The target is a bacterial ClbS/DfsB family four-helix bundle protein.

Target sequence: MKKLSNEFMEKILNDSAWKELSESFEWTEQMLDKHKNQVDWKLISQNSNIVWTPAMLEKFKKLIDWKELSSTGCETILTGDTLEQYKDYWDWSELSENTDLEMNYQLIDRFIDQWDWPELINRWHEDNLYNIDFLERYADKIPSSKLQDSRLWTALVEQREKELKLEVIA

Starting binder sequence: FLEGLSKEEREEYLLEKALALIFFRLIVKFLARGEFSPVLFEYALRSLEEIVKKDPELKEKYDIVRAIYEEAKRRYEEEKRRQ

Backbone model:
Amino acid sequence: MKKLSNEFMEKILNDSAWKELSESFEWTEQMLDKHKNQVDWKLISQNSNIVWTPAMLEKFKKLIDWKELSSTGCETILTGDTLEQYKDYWDWSELSENTDLEMNYQLIDRFIDQWDWPELINRWHEDNLYNIDFLERYADKIPSSKLQDSRLWTALVEQREKELKLEVIA
Amino acid sequence: FLEGLSKEEREEYLLEKALALIFFRLIVKFLARGEFSPVLFEYALRSLEEIVKKDPELKEKYDIVRAIYEEAKRRYEEEKRRQ
Repeated sequence: MKKLSNEFMEKILNDSAWKELSESFEWTEQMLDKHKNQVDWKLISQNSNIVWTPAMLEKFKKLIDWKELSSTGCETILTGDTLEQYKDYWDWSELSENTDLEMNYQLIDRFIDQWDWPELINRWHEDNLYNIDFLERYADKIPSSKLQDSRLWTALVEQREKELKLEVIA
Repeated sequence: FLEGLSKEEREEYLLEKALALIFFRLIVKFLARGEFSPVLFEYALRSLEEIVKKDPELKEKYDIVRAIYEEAKRRYEEEKRRQ
């Protein structure tokens, strides 16, 4: 059993407690502002119990770990206007993969030059988005080397199989 | 009690309560691993004395953790005398 000094053990206890608070406590803007030098901002940025607002993003933009925040399910900040306002801060590869960000043609077109297209064509549960119209619309953006292994391709193959079955019946 | 607090005071109380619950869990976890530090555990428990007076849930948990700690302390001091 490793024996540690009392000062070192006190630091470990406090560091562990503040990391756990950062990860799961229901922080408000005022509490974050008061304790911003004590919290672990990577864990804050991935904390699903925080209801972020645009005001909080502005106040804490230099402290936020934007890669972690770009994976958030927080609907209040996953909006076109907020994506636009902090366009240079967001991690667009993480946003492209983020299934809590609802994709549609309007949003995709708005940020056409920002998306990580290998990730955007490989999203889970996009049965309604992934079709031949999508492929034709974004053909110039979709990397051909990534298409065959994507969920877009899987959806297109499944759609073609259904069409073939209907042709036999008709 | 919480009704007499401002919003800021309620927020800080909830933060302090969450910290207390984390400390209780960590103390028990360290003791279960055989990691005994009486100075550390006295520091943690003493830092919580004021909030536990105000909160029956914390008081209940404090008394349990204190009892576990005192038993571990007794065993540690007994082993030390044998050496």

All structures and binding effects described here are computed predictions rather than measurements.

The binder's Glu8, in helix 1, only grazes target Gln30 and Lys34. In predicted binding, is E8L an improvement or a regression over the starting design?

Neither; it performs on par, so the starting design remains the reference, the best design so far, on which each step builds. Leu8 brushes target Gln30 and Met31, and the position seems too peripheral to matter much.

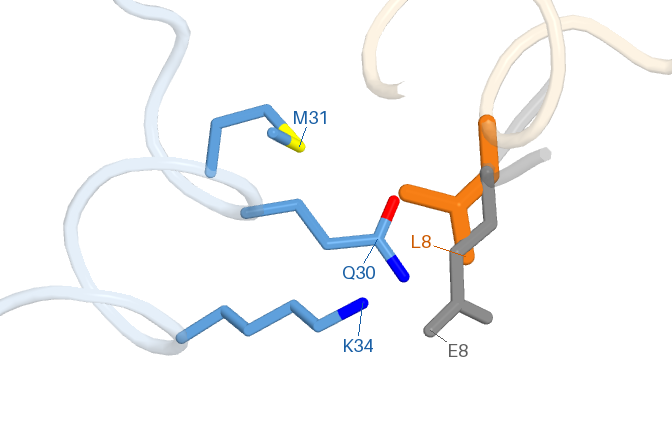
E8L is shown with the old side chain in gray, the new one in orange, and target Gln30, Met31 and Lys34 in blue. Only one of the repeated predictions is pictured each time, with dashes for its possible hydrogen bonds; the text goes by what most predictions agree on, which may be fewer bonds.

Further along helix 1, Ala18 rests on target Phe25, and Leu26 on target Leu13 and Ser16. If E8R, A18V and L26Q go in together, is the modelled complex more or less stable?

Less stable, and the reference stays. The variant cannot be placed reliably on the target, so no contacts explain the loss, and no single replacement can be blamed.

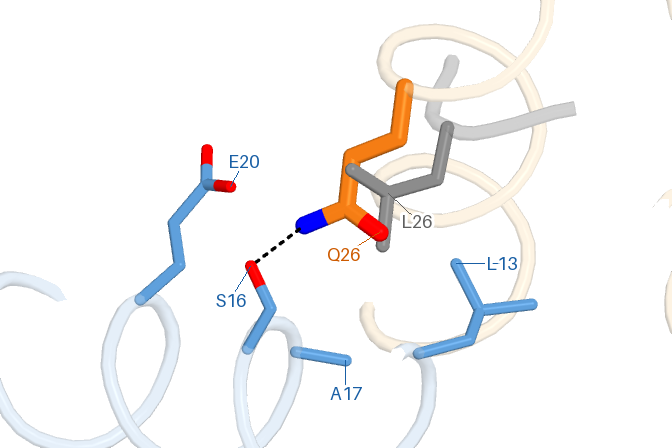
L26Q is shown with target Leu13, Ser16, Ala17 and Glu20.

Is L26K alone, replacing that same leucine against target Leu13 and Ser16, likely to strengthen predicted binding?

Yes, and the variant becomes the reference. Lys26 keeps both contacts while adding a hydrogen bond to target Ser16 and a salt bridge to target Glu20. Lysine probably suits this spot because its hydrocarbon stem packs like leucine while its charged tip reaches polar partners.

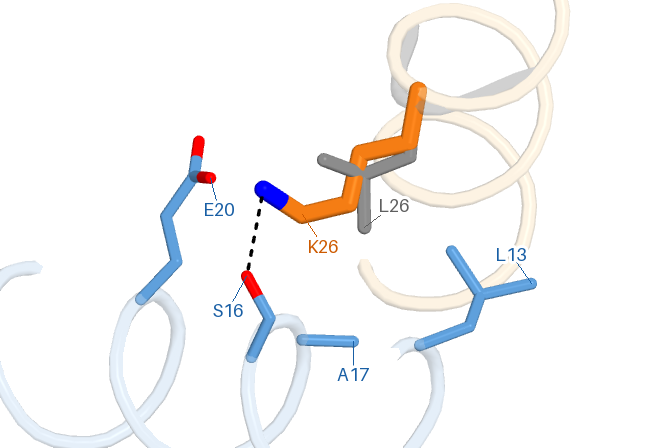
L26K is shown with target Leu13, Ser16, Ala17 and Glu20.

Phe30, in helix 1 of the reference, just skims target Leu13. Can F30V go in without an expected loss of binding?

Yes, binding is predicted to improve, and F30V is carried forward. Val30 has no lasting contact with the target, so contacts do not explain the gain. Removing a bulky, little-used ring may let its neighbours settle.

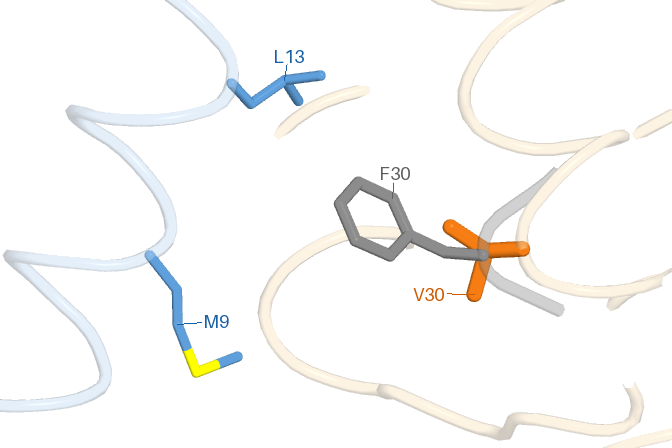
F30V appears with target Met9 and Leu13.

In the binder, Lys7 of helix 1 grazes target Gln30, loop residue Glu35 has no regular target partner, and Ala44 of helix 2 brushes target Leu13. Do K7S, E35D and A44F together make the modelled binder stick better?

No, predicted binding worsens, and all three are dropped. Ser7 makes no steady contact, Asp35 skims target Lys3, and Phe44 lies against target Glu10. Binder Val39 loses its packing with target Asn6, as do binder Leu40 and Tyr43 with target Leu13. The large ring may displace helix 2, though this step does not isolate it.

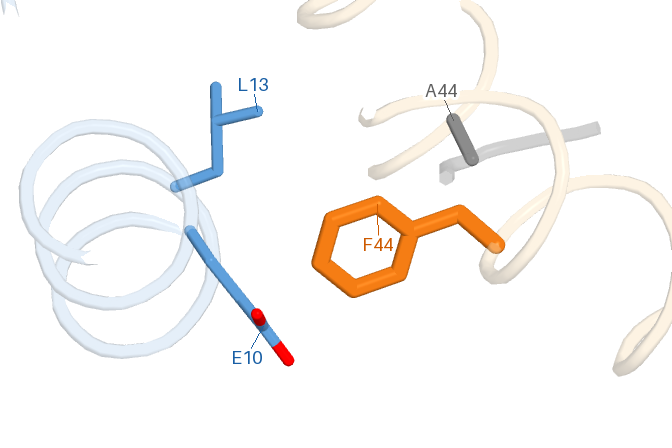
A44F appears with target Glu10 and Leu13.

Val39, in binder helix 2, sits against target Asn6. Is V39S a predicted improvement or a regression?

Neither, and the reference is unchanged. Ser39 keeps the contact and adds a hydrogen bond to Asn6, which may merely replace bonds both groups could make with water.

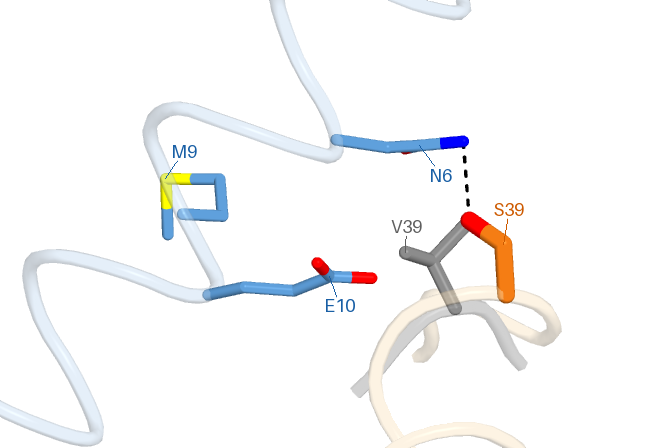
V39S is drawn with target Asn6, Met9 and Glu10.

Phe23, in binder helix 1, covers target Leu13 and Ala17. With F23M, is the computed complex more or less stable?

Less stable, so this step is not adopted. Met23 retains target Leu13 but loses Ala17, and binder Tyr43 also parts from Leu13. In these surroundings, flexible methionine may fill the hydrophobic patch less fully than the ring.

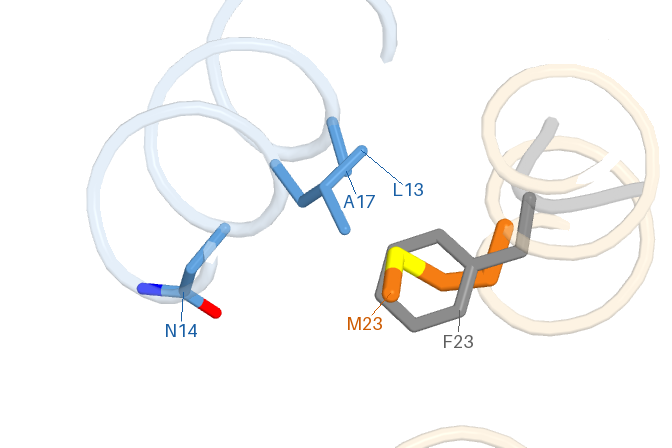
F23M is drawn with target Leu13, Asn14 and Ala17.

Leu40, in binder helix 2, nestles against target Met9 and Leu13. Is L40F expected to strengthen binding?

No, it is predicted to weaken it, and leucine stays. Phe40 touches the same two residues, so the partners alone give no explanation. A rigid, larger ring may simply fit this surface less well.

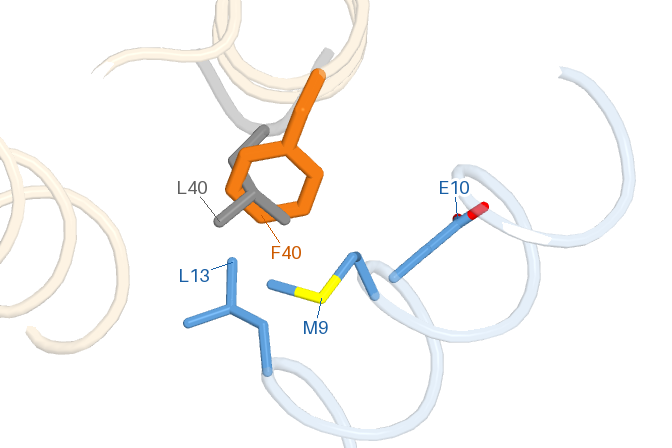
L40F is shown with target Met9, Glu10 and Leu13.

Glu12, in binder helix 1, lies along target Lys34, forms a salt bridge with it and hydrogen-bonds to target His35. Can E12D be made without sacrificing predicted binding?

Yes, binding is expected to hold steady, though the reference keeps Glu12. The shorter Asp12 preserves only the salt bridge, suggesting that the other two interactions add little.

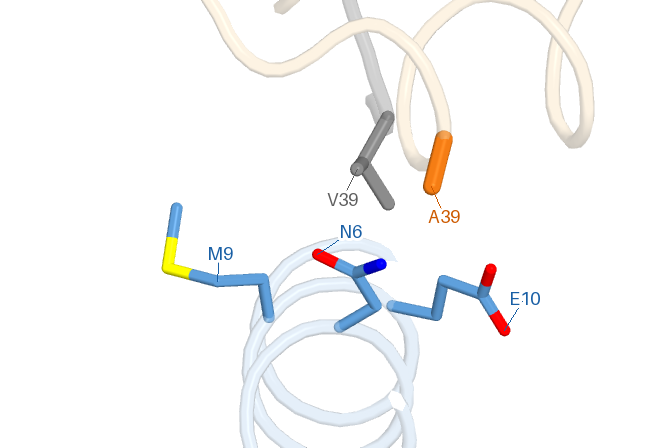
E12D is shown with target Lys34 and His35.

The binder's Lys26 engages target Leu13, Ser16 and Glu20. Does K26L, restoring the original residue, make the binder stick better in the model?

No, predicted binding is worse, and lysine stays. Leu26 only grazes target Leu13 and Ser16 and can form neither the hydrogen bond nor the salt bridge. This supports the inference that lysine's charged tip matters.

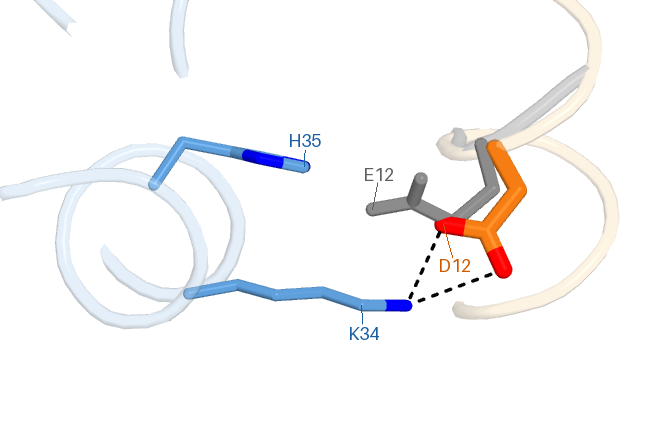
K26L appears with target Leu13, Ser16, Ala17 and Glu20.

In binder helix 1, Glu11 hydrogen-bonds to target Thr28 and leans on Met31, while Leu19 meets target Leu21. Ser37, in a binder loop, skims target Met9. Is combining E11F, L19F and S37A a predicted improvement or a regression?

A large regression, and none is kept. No trustworthy arrangement of the complex emerges, so the new contacts are unknown. Phenylalanine cannot make glutamate's side-chain hydrogen bond, but any of the three replacements could contribute.

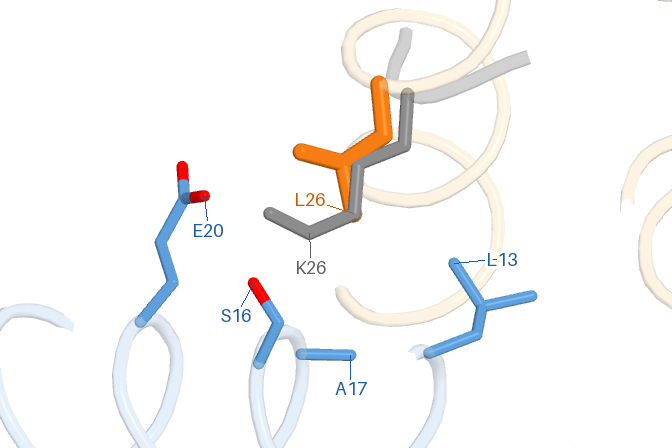
E11F appears with target Thr28, Gln30 and Met31.

Ile22, in binder helix 1, fits among target Ala17, Glu20 and Leu21. If I22V joins E11D, facing target Thr28 and Met31, and L40Y, facing target Met9 and Leu13, is the modelled complex more or less stable?

Less stable, so the reference stands. Asp11 loses the hydrogen bond to Thr28, Val22 keeps its partners, and Tyr40 adds target Glu10. New contacts form near the start of the target chain, but binder Leu15 leaves target Leu21, and binder Tyr43 leaves target Glu10 and Leu13. A poorly fitting ring at position 40 would agree with L40F, although the effects cannot be separated.

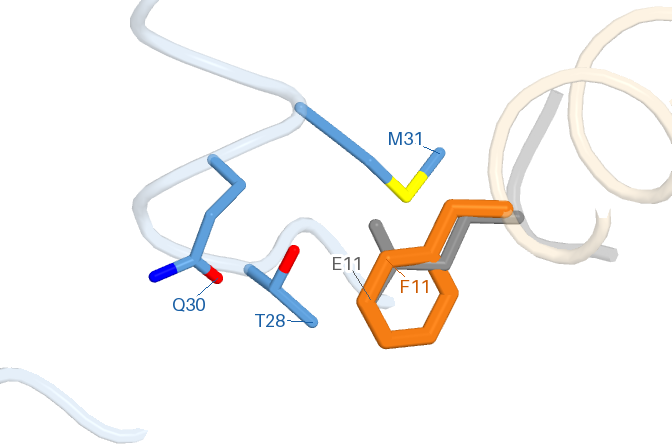
L40Y is drawn with target Asn6, Met9, Glu10, Leu13 and Asn14, with the old binder laid onto the new pose.

The small Ala18 of binder helix 1 abuts target Phe25. Is A18Q likely to strengthen computed binding?

No, it weakens predicted binding, and alanine stays. Gln18 reaches target Leu21 as well as Phe25, but pressing a polar amide against hydrophobic side chains probably costs more than the added contact returns.

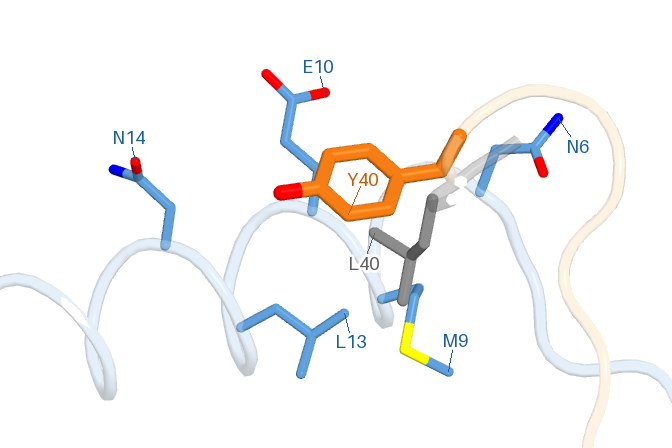
A18Q is drawn with target Leu21 and Phe25.

Binder Leu19 touches target Leu21, binder Phe23 covers target Leu13 and Ala17, and Lys80 in binder helix 3 has no steady target partner. Do L19Y, F23M and K80R together make the modelled binder stick better?

Yes, predicted binding improves greatly, and all three enter the reference. Tyr19 spreads over target Ala17, Trp18 and Leu21 and hydrogen-bonds to target Asn14. Met23 now reaches both Leu13 and Ala17, while Arg80 remains unengaged. Binder Phe36 gains target Leu4 and Met9, although binder Lys26 and Leu40 lose target Leu13. Tyr19 is a plausible driver, pairing a broad ring with a polar tip, but it is never tested alone. Evidently F23M, unfavorable by itself, can belong to a favorable combination.

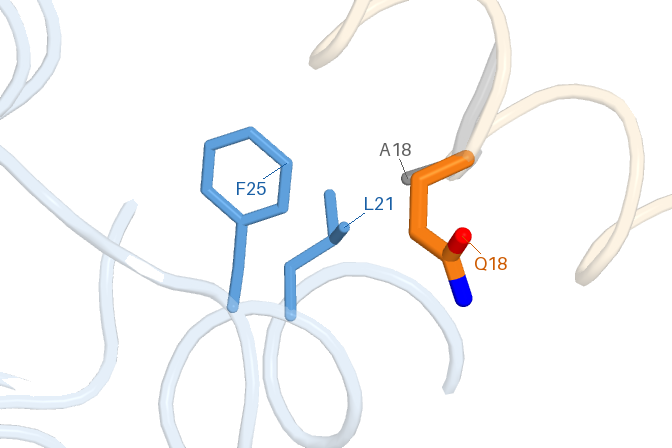
L19Y and F23M are shown with target Leu13, Asn14, Ala17, Trp18 and Leu21.

The best design overall carries L19Y, F23M, L26K, F30V and K80R, and is predicted to bind far better than the start.

Final binder sequence: FLEGLSKEEREEYLLEKAYALIMFRKIVKVLARGEFSPVLFEYALRSLEEIVKKDPELKEKYDIVRAIYEEAKRRYEEERRRQ

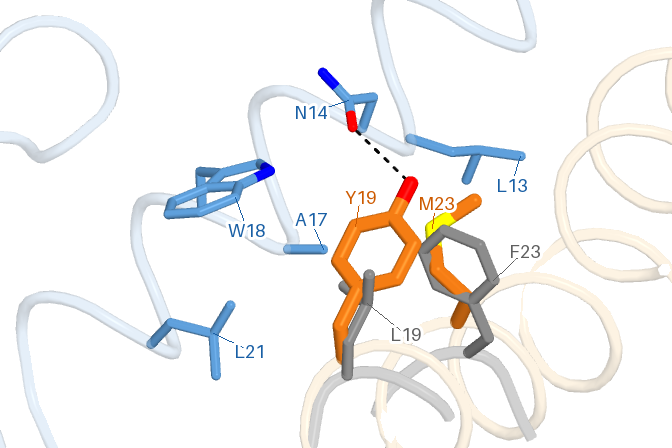
The whole final complex is shown with the target in pale blue, the binder in pale orange, and side chains that differ from the start as orange spheres.



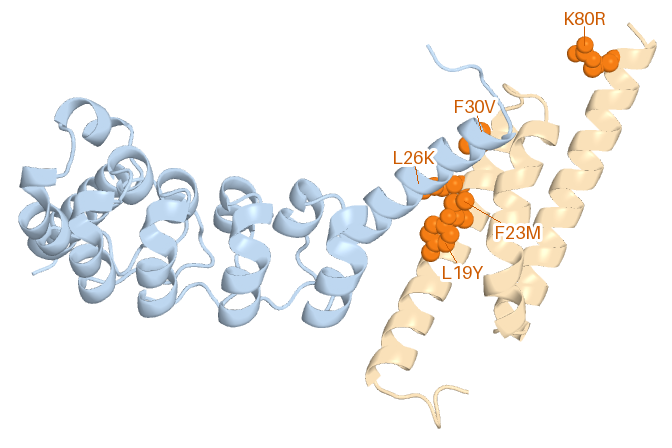
Against this target, the predictions favor a largely hydrophobic face on binder helix 1. Leu15 and a small Ala18 meet the patch around target Phe25, while Ile22 and a nonpolar residue at 23 cover target Leu13, Ala17 and Leu21. The best combination pairs Met23 with Tyr19, which reaches target Trp18 and Asn14.

Polar binder residues border this face. Lys26, bonding to target Ser16 and Glu20, has the clearest support. Arg25 also pairs with target Glu20, Glu11 bonds to target Thr28, and either acidic residue at 12 serves target Lys34. Binder Phe36, Leu40, Phe41, Tyr43 and Ala44 cover the target from Leu4 to Leu13.

The predictions prefer valine to phenylalanine at binder position 30, and tolerate leucine at 8 and serine or alanine at 39. They argue against glutamine at 18, leucine at 26, an aromatic ring at 40, F23M on its own and, less certainly, bulk at 44.